Engineer: The target is a PLAT domain-containing protein from Pseudomonadota, possibly just one domain of it: MHKQNKTNVFATSLLALMVLNTADADEVQILAADVENSGGNRWSVNVTLQHDDTGWDHYADNWRVVDGEGSTLGERVLLHPHVDEQPFTRGLGGVVVPEGMTMVYIEAHDSVHGWTPKRLDVDLSKATGGRLRVEAE

The starting design is a 72-residue minibinder: QEHLSYAEIVARVGALKPIDEDLVAKIKKLVAKGELGEDDQREMATLLAQLKIVRAMLNGLDEMAGNHPEQQ

A model of the two together, with the target as the first chain:
């Protein structure tokens, strides 16, 4: 029997739309990183993200700075959803980059899909006056 | 200015989370009605104002967390 009860169709469709909006087209986008040397091999890192945060069940909840081996140099926990404030920027100070290392990478995380496969590549050797801004292509 | 430990920041975020969720649920119920009477419109305005305050508090707490010595 075809289930064409309009009330059941509306309820089912609304629930399906809410699930779809939280699941698929919604990877965290890493728009930019602003880095500033804060002395020696320490860096202040500010990362700008875009994500269709919907609430506590699905939001951008972390970003990190990793080296070429995939080891974490610094991690920024994002404590709440940014449903109405997109894009947004959050910073992390005191990131230690080992002497001689110039390439670091930004990765982002959301509570449903995990770490993004796309990284933002940051070549610290291009910093001028100890500062560098890198934008996604 | 209030000086909070990182654990106190996280705890305050945890306390605001259910308040945020409750405000959102109430707003969704009003939207689902379709037609909003005058009382409903006043309730909607109140809920949106409260949500804006909660979201501002959450933003402030998260900014404090990113600048906290335990994060640096």
């Amino acid at each position: 029997m075809h289930k064409q009860n309009k009330t059941n169709v509306f309820a089912t469709s609304l629930l399906a739309l809410m699930v779809l909006n939280t699941a698929d087209a919604d990877e965290v986008q890493i728009l930019a990183a602003d880095v500033e040397n804060s002395g020696g091999n320490r860096w202040s890192v500010n990362v700008t993200l875009q994500h269709d945060d919907t609430g506590w069940d699905h939001y951008a909840d972390n970003w990190r700075v990793v080296d070429g081996e995939g080891s974490t140099l610094g991690e920024r926990v994002l404590l709440h959803p940014h449903v109405d404030e997109q894009p947004f920027t959050r910073g992390l100070g005191g990131v230690v980059v080992p002497e001689g290392m110039t390439m670091v990478y930004i990765e982002a995380h959301d509570s449903v899909h995990g770490w993004t496969p796309k990284r933002l590549d940051v070549d610290l050797s291009k910093a001028t006056g100890g500062r560098l801004r890198v934008e996604a292509e | 200015q209030e000086h909070l430990s990182y654990a106190e920041i996280v705890a305050r975020v945890g306390a605001l989370k259910p308040i945020d969720e409750d405000l959102v649920a109430k707003i969704k119920k009003l939207v689902a009605k379709g037609e909003l009477g005058e009382d409903d419109q006043r309730e909607m305005a109140t809920l949106l104002a409260q949500l804006k305050i909660v979201r501002a508090m959450l933003n402030g707490l998260d900014e404090m967390a990113g600048n906290h010595p335990e994060q640096q």

Where do they meet?

Analyst: The target offers strand residues Glu75 to Val77 and Arg90 to Gly94, plus loops carrying Trp56, Leu79, His80 and Glu85. Binder helix 1 rests on Trp56 and Leu79, while helix 2 makes polar contacts with Arg76, His80, Glu85 and Arg90. All structures and binding changes here are predictions, not measurements.

Engineer: The best design so far is our template. Binder Val13, in helix 1, lies against target Leu79. What does V13K do?

Analyst: It is predicted to weaken binding greatly, and the binder can no longer be placed reliably. A charged side chain probably suits this hydrophobic spot poorly. Val13 stays.

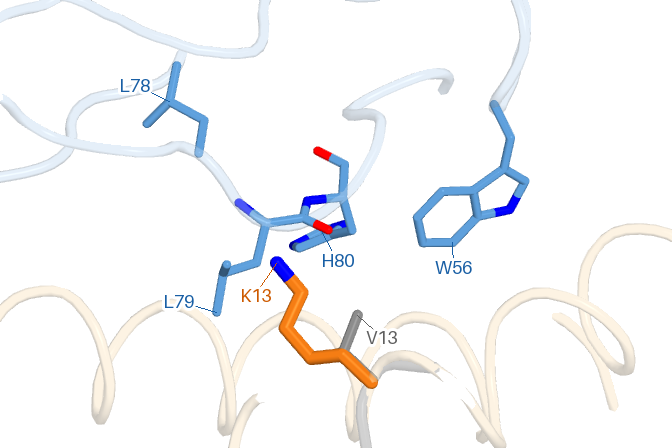
V13K laid onto the earlier pose, with the old side chain gray, the new one orange, and target Trp56, Leu78, Leu79 and His80 blue. Here and below, any dashes link polar atoms that lie close in one sampled model; some don't hold up in repeat predictions, and the text doesn't count them.

Engineer: Binder Tyr6, on the same helix, grazes target Val77 and Leu79. What about Y6F?

Analyst: The modelled interaction gets weaker. Phenylalanine holds no lasting contact, so the hydroxyl may supply useful reach. Tyrosine stays.

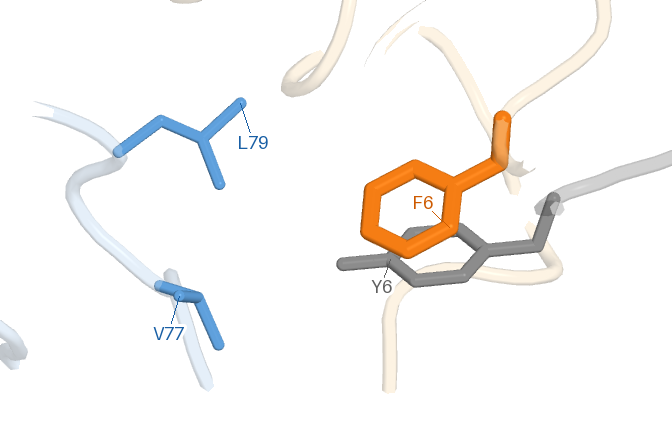
Y6F with target Val77 and Leu79.

Engineer: And K17W+E35Q? Binder Lys17, in helix 1, leans on target Trp56, while binder Glu35 sits in a loop without a steady partner.

Analyst: The pair is expected to enhance affinity, and this design becomes the template. The pose shifts, and the tryptophan covers target Trp56, His80 and Pro81, while binder Asp20, Glu21 and Leu58 lose contacts with Trp56. The glutamine stays unengaged. The broad ring may help, but this design cannot separate the mutations.

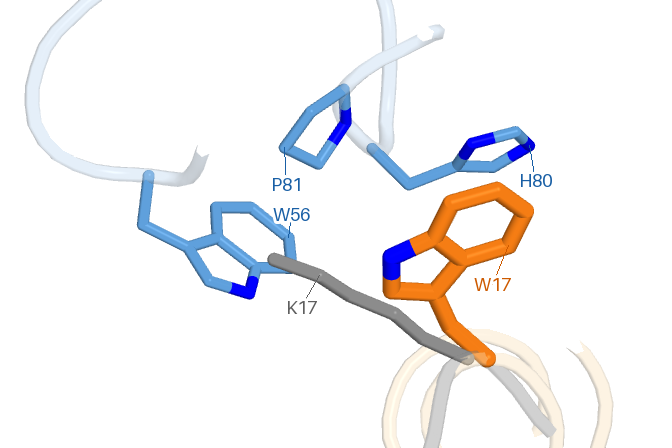
K17W with target Trp56, His80 and Pro81, the old binder laid onto the new pose.

Engineer: Binder Arg55, in helix 2, just reaches target Glu85. How does R55E fare?

Analyst: Predicted binding is about the same, so the template stands. Glutamate finds no stable partner, suggesting that the arginine contributes little.

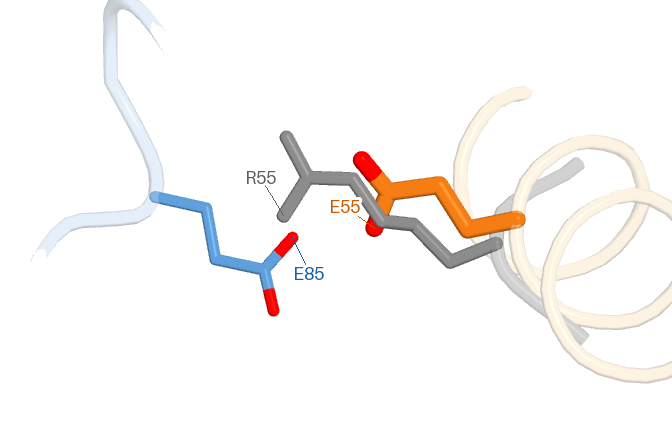
R55E with target Glu85.

Engineer: What if that lightly touching arginine becomes lysine, R55K?

Analyst: That is predicted to strengthen binding, and it is carried forward. Lysine forms a salt bridge with target Glu85, perhaps because its shorter chain positions the positive charge better.

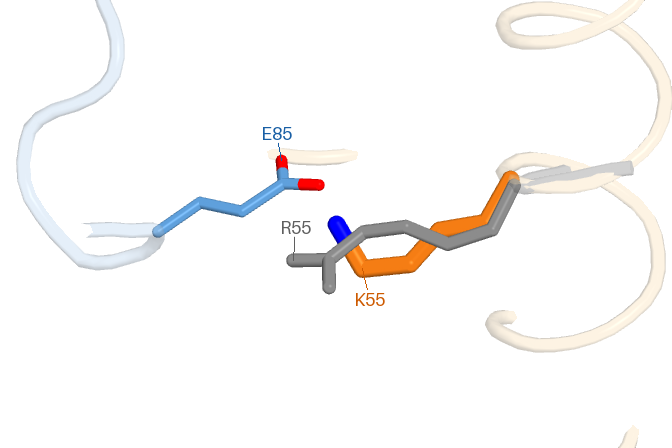
R55K with target Glu85.

Engineer: Consider W17K+G66D. Binder Trp17 covers target Trp56, His80 and Pro81, and binder Gly66, in helix 2, shares a backbone hydrogen bond with target Gly93.

Analyst: Expected affinity hardly moves, and neither mutation is kept. Lysine touches only Trp56, which binder Asp20 and Glu21 rejoin. Aspartate forms a salt bridge with target Arg76 and contacts Arg90 and Gly91, while binder Lys28 loses its bridge to target Asp84. Gains and losses may cancel.

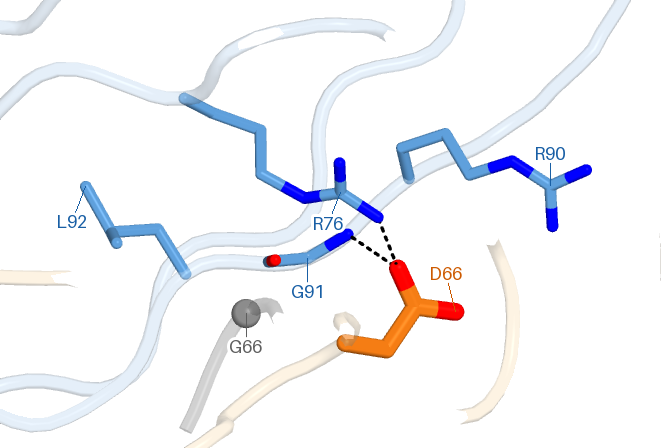
G66D with target Arg76, Arg90, Gly91 and Leu92.

Engineer: Binder Asp40, in helix 2, has no regular target contact. Does D40E matter?

Analyst: The modelled interaction is essentially unchanged, probably because the same charge remains off the interface. Asp40 stays.

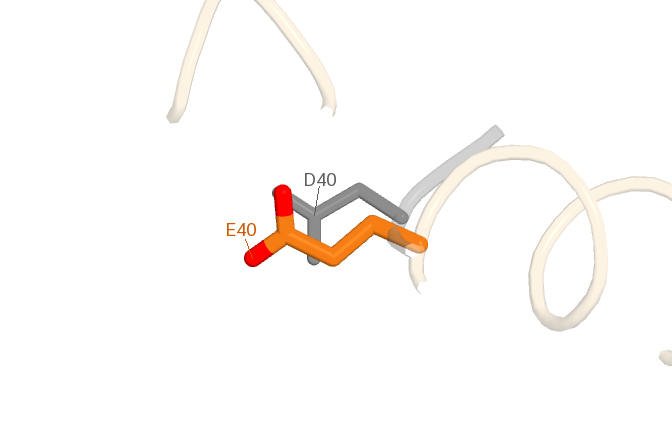
D40E, with no target residue close enough to draw.

Engineer: Binder His68, in the tail after helix 2, also lacks a steady partner. What about H68F?

Analyst: This design is more likely to bind, by the model, and becomes the template. Phenylalanine makes no lasting contact itself, but binder Pro69 settles on target Leu92, and binder Gln72 on target Glu75 and Arg76. The effect may be indirect, through how the tail lies.

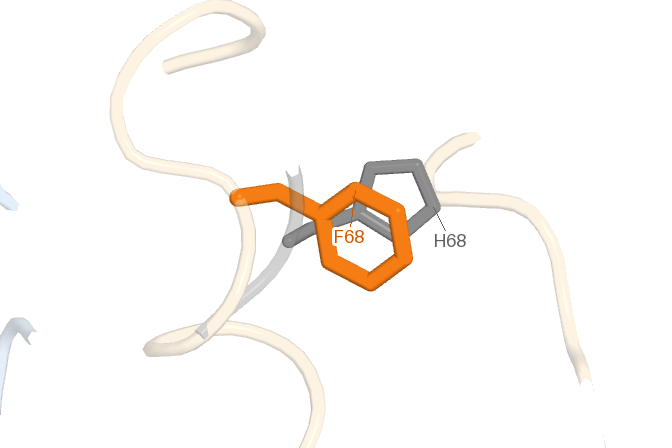
H68F, with no target residue close enough to draw.

Engineer: What does G66D do alone, replacing the glycine bonded to target Gly93?

Analyst: It is expected to reduce affinity sharply. Aspartate bridges to target Arg76 and hydrogen-bonds to the backbone from Gly91 to Gly93. However, binder Pro69 leaves target Leu92, binder Gln72 leaves target Arg76, and binder Lys28 again loses its bridge. A side chain here may displace the tail, so glycine stays.

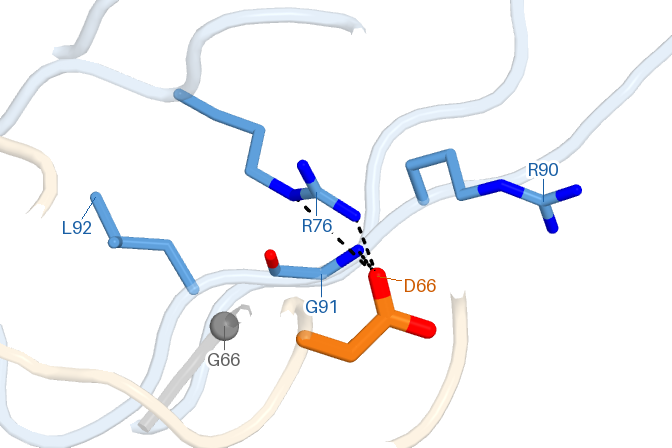
G66D with target Arg76, Arg90, Gly91 and Leu92.

Engineer: Its neighbour, binder Ala65, brushes target Arg76 and Leu79. And A65L?

Analyst: The modelled interaction gets much weaker. Leucine presses on both residues, but the pose shifts, breaking the bridge from binder Lys55 and pulling binder Gln72 off target Glu75 and Arg76. The space seems too tight for leucine, and alanine remains.

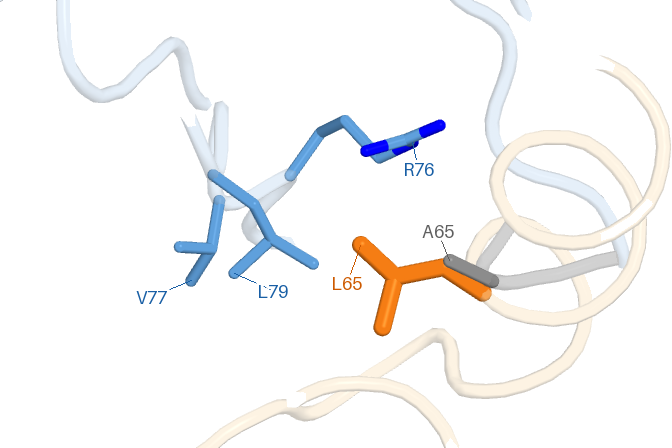
A65L with target Arg76, Val77 and Leu79.

Engineer: Back at binder Gly66 and its backbone bond to target Gly93, what about G66S?

Analyst: Serine is predicted to weaken binding greatly and is dropped. The bond survives and serine touches target Gly91, but binder Pro69 again leaves target Leu92, and binder Asp62 trades a hydrogen bond to target His80 for a bridge to Arg76. Glycine's small size or backbone freedom probably matters.

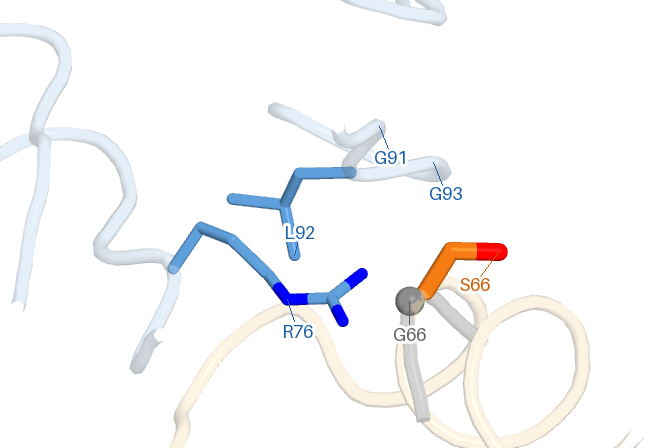
G66S with target Arg76, Gly91, Leu92 and Gly93.

Engineer: Binder Val10, in helix 1, skims target Leu79. What follows from V10A?

Analyst: By the model, the design is far less likely to bind, so valine stays. Alanine still skims Leu79, and binder Gln72 moves from target Leu92 to Val77. These contacts do not explain so large a loss.

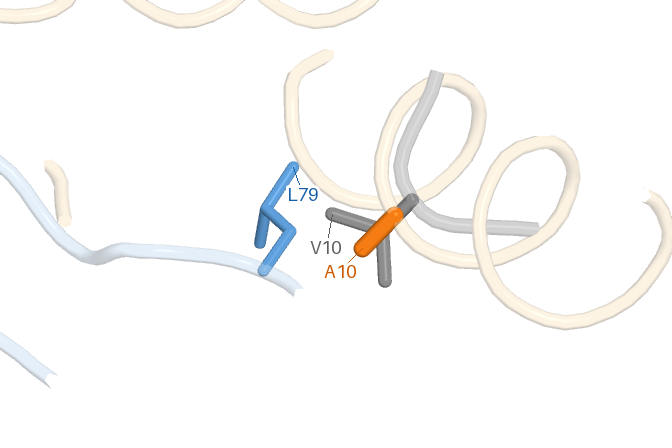
V10A with target Leu79.

Engineer: And W17K alone, replacing the ring over target Trp56, His80 and Pro81?

Analyst: The reversion is expected to enhance affinity and joins the template. The pose shifts, and binder Lys17, Asp20 and Glu21 gather around target Trp56, although binder Lys28 and Lys55 lose their salt bridges. That cluster may outweigh the ring's wider contact in this template. The gain could also have masked the cost of G66D in W17K+G66D.

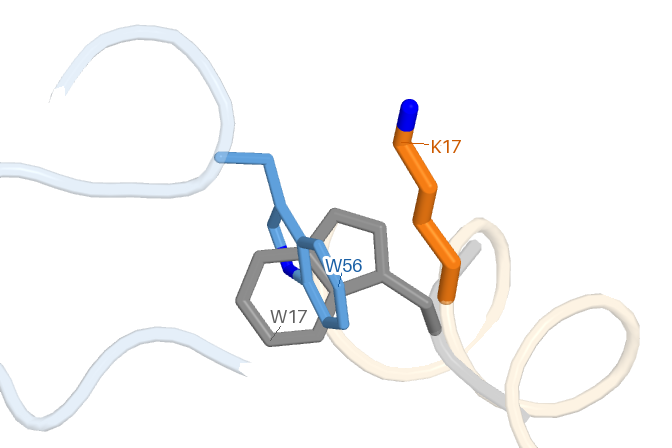
W17K with target Trp56, the old binder laid onto the new pose.

Engineer: In helix 2, binder Asn59 hydrogen-bonds to target His80, Glu85 and Arg90, and binder Glu63 now grazes target Arg76 and Arg90. What about N59E+E63D?

Analyst: Together they are predicted to weaken binding, and neither is kept. The aspartate bridges to Arg90, but the new glutamate loses asparagine's hydrogen bonds. A neutral amide both donates and accepts, which may suit these mixed partners, though neither mutation is isolated.

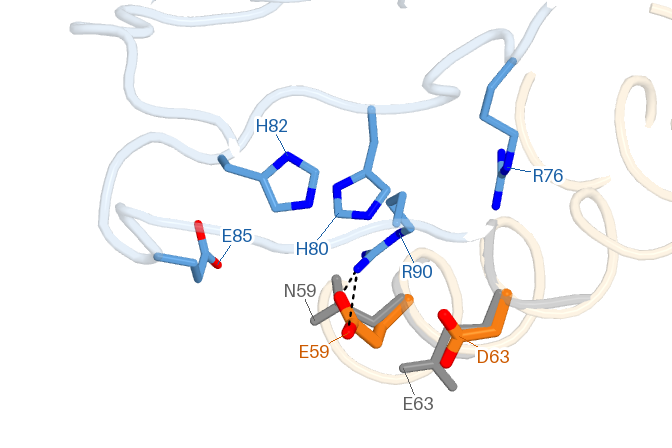
N59E+E63D with target Arg76, His80, His82, Glu85 and Arg90.

Engineer: Binder Lys17 lies along target Trp56 again. How does K17T compare?

Analyst: Affinity is expected to fall steeply, so lysine stays. Threonine still meets Trp56, but binder Asp20 and Leu58 no longer nestle against it. A short, branched side chain may support that cluster poorly, without tryptophan's wider reach to compensate.

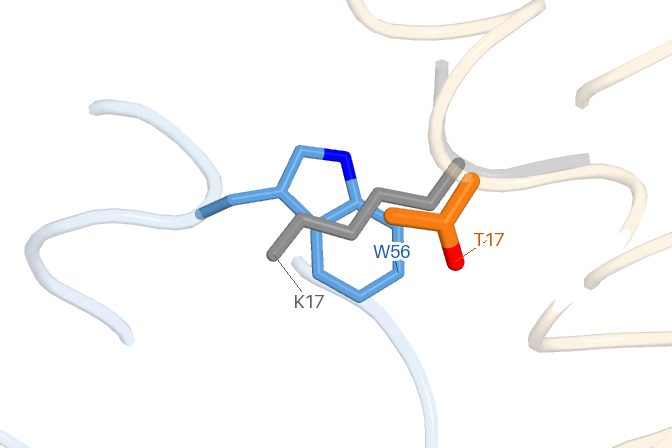
K17T with target Trp56.

Engineer: Binder Leu58, in helix 2, sits against target Trp56 and His80. What does L58M do?

Analyst: Modelled binding holds level, and leucine is retained. Methionine touches the same residues, so either hydrophobic chain seems to fit.

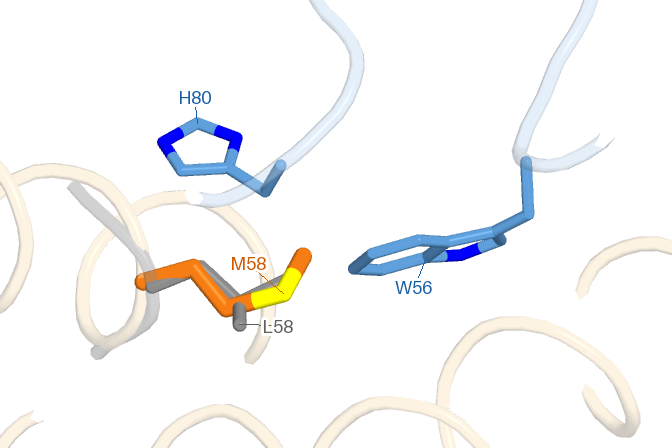
L58M with target Trp56 and His80.

Engineer: And E63K, where the binder's glutamate lightly touches target Arg76 and Arg90?

Analyst: The design is about as likely to bind, by the model, and the template stands. Lysine lies against Arg90 despite their like charges, suggesting that charge here matters little.

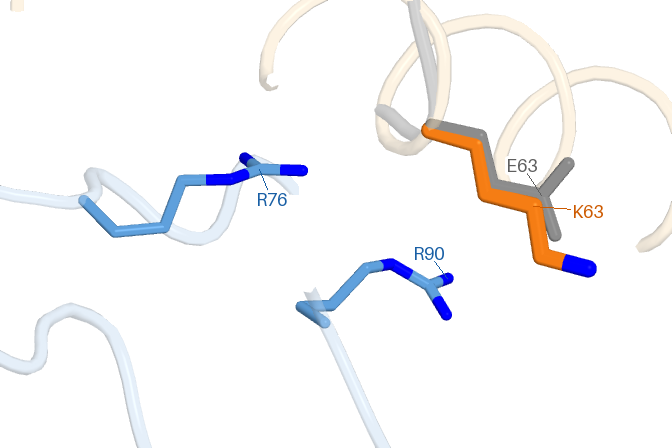
E63K with target Arg76 and Arg90.

Engineer: Which design is best overall?

Analyst: The one carrying E35Q+R55K+H68F, which has a confidently modelled interface and is predicted to bind far better than the start: QEHLSYAEIVARVGALKPIDEDLVAKIKKLVAKGQLGEDDQREMATLLAQLKIVKAMLNGLDEMAGNFPEQQ

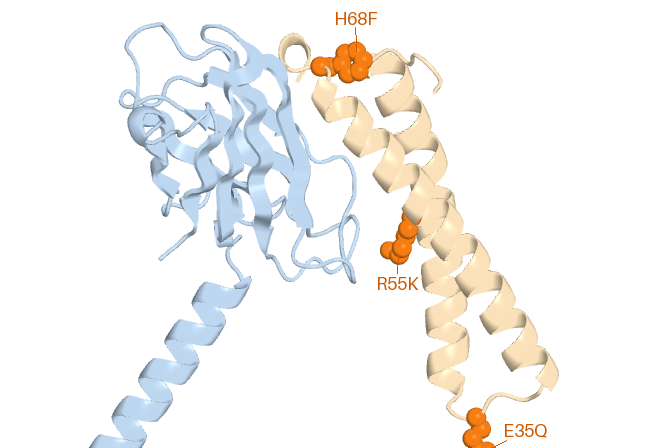
The final complex, target pale blue and binder pale orange, with side chains that differ from the start as orange spheres.

Engineer: What does this target want from a binder?

Analyst: The predictions favor valines at binder positions 10 and 13 and tyrosine at 6, near target Leu79. Around target Trp56, they favor binder Lys17 with Asp20 and Glu21, plus leucine or methionine at 58. Binder Asn59 and Asp62 carry the polar centre, the amide bonding to target His80, Glu85 and Arg90 and the acid pairing with target Arg76 and Arg90, though neither is varied alone. Binder Gly66 meets the target's backbone at Gly93, with the tail lying along the strands. Binder Lys55 and Phe68 are favored too, although neither holds a steady contact in the final pose.

On the binder, the predictions argue against lysine at 13, alanine at 10, threonine at 17, phenylalanine at 6, N59E+E63D, and added bulk at 65 or 66, where new local contacts come with losses elsewhere.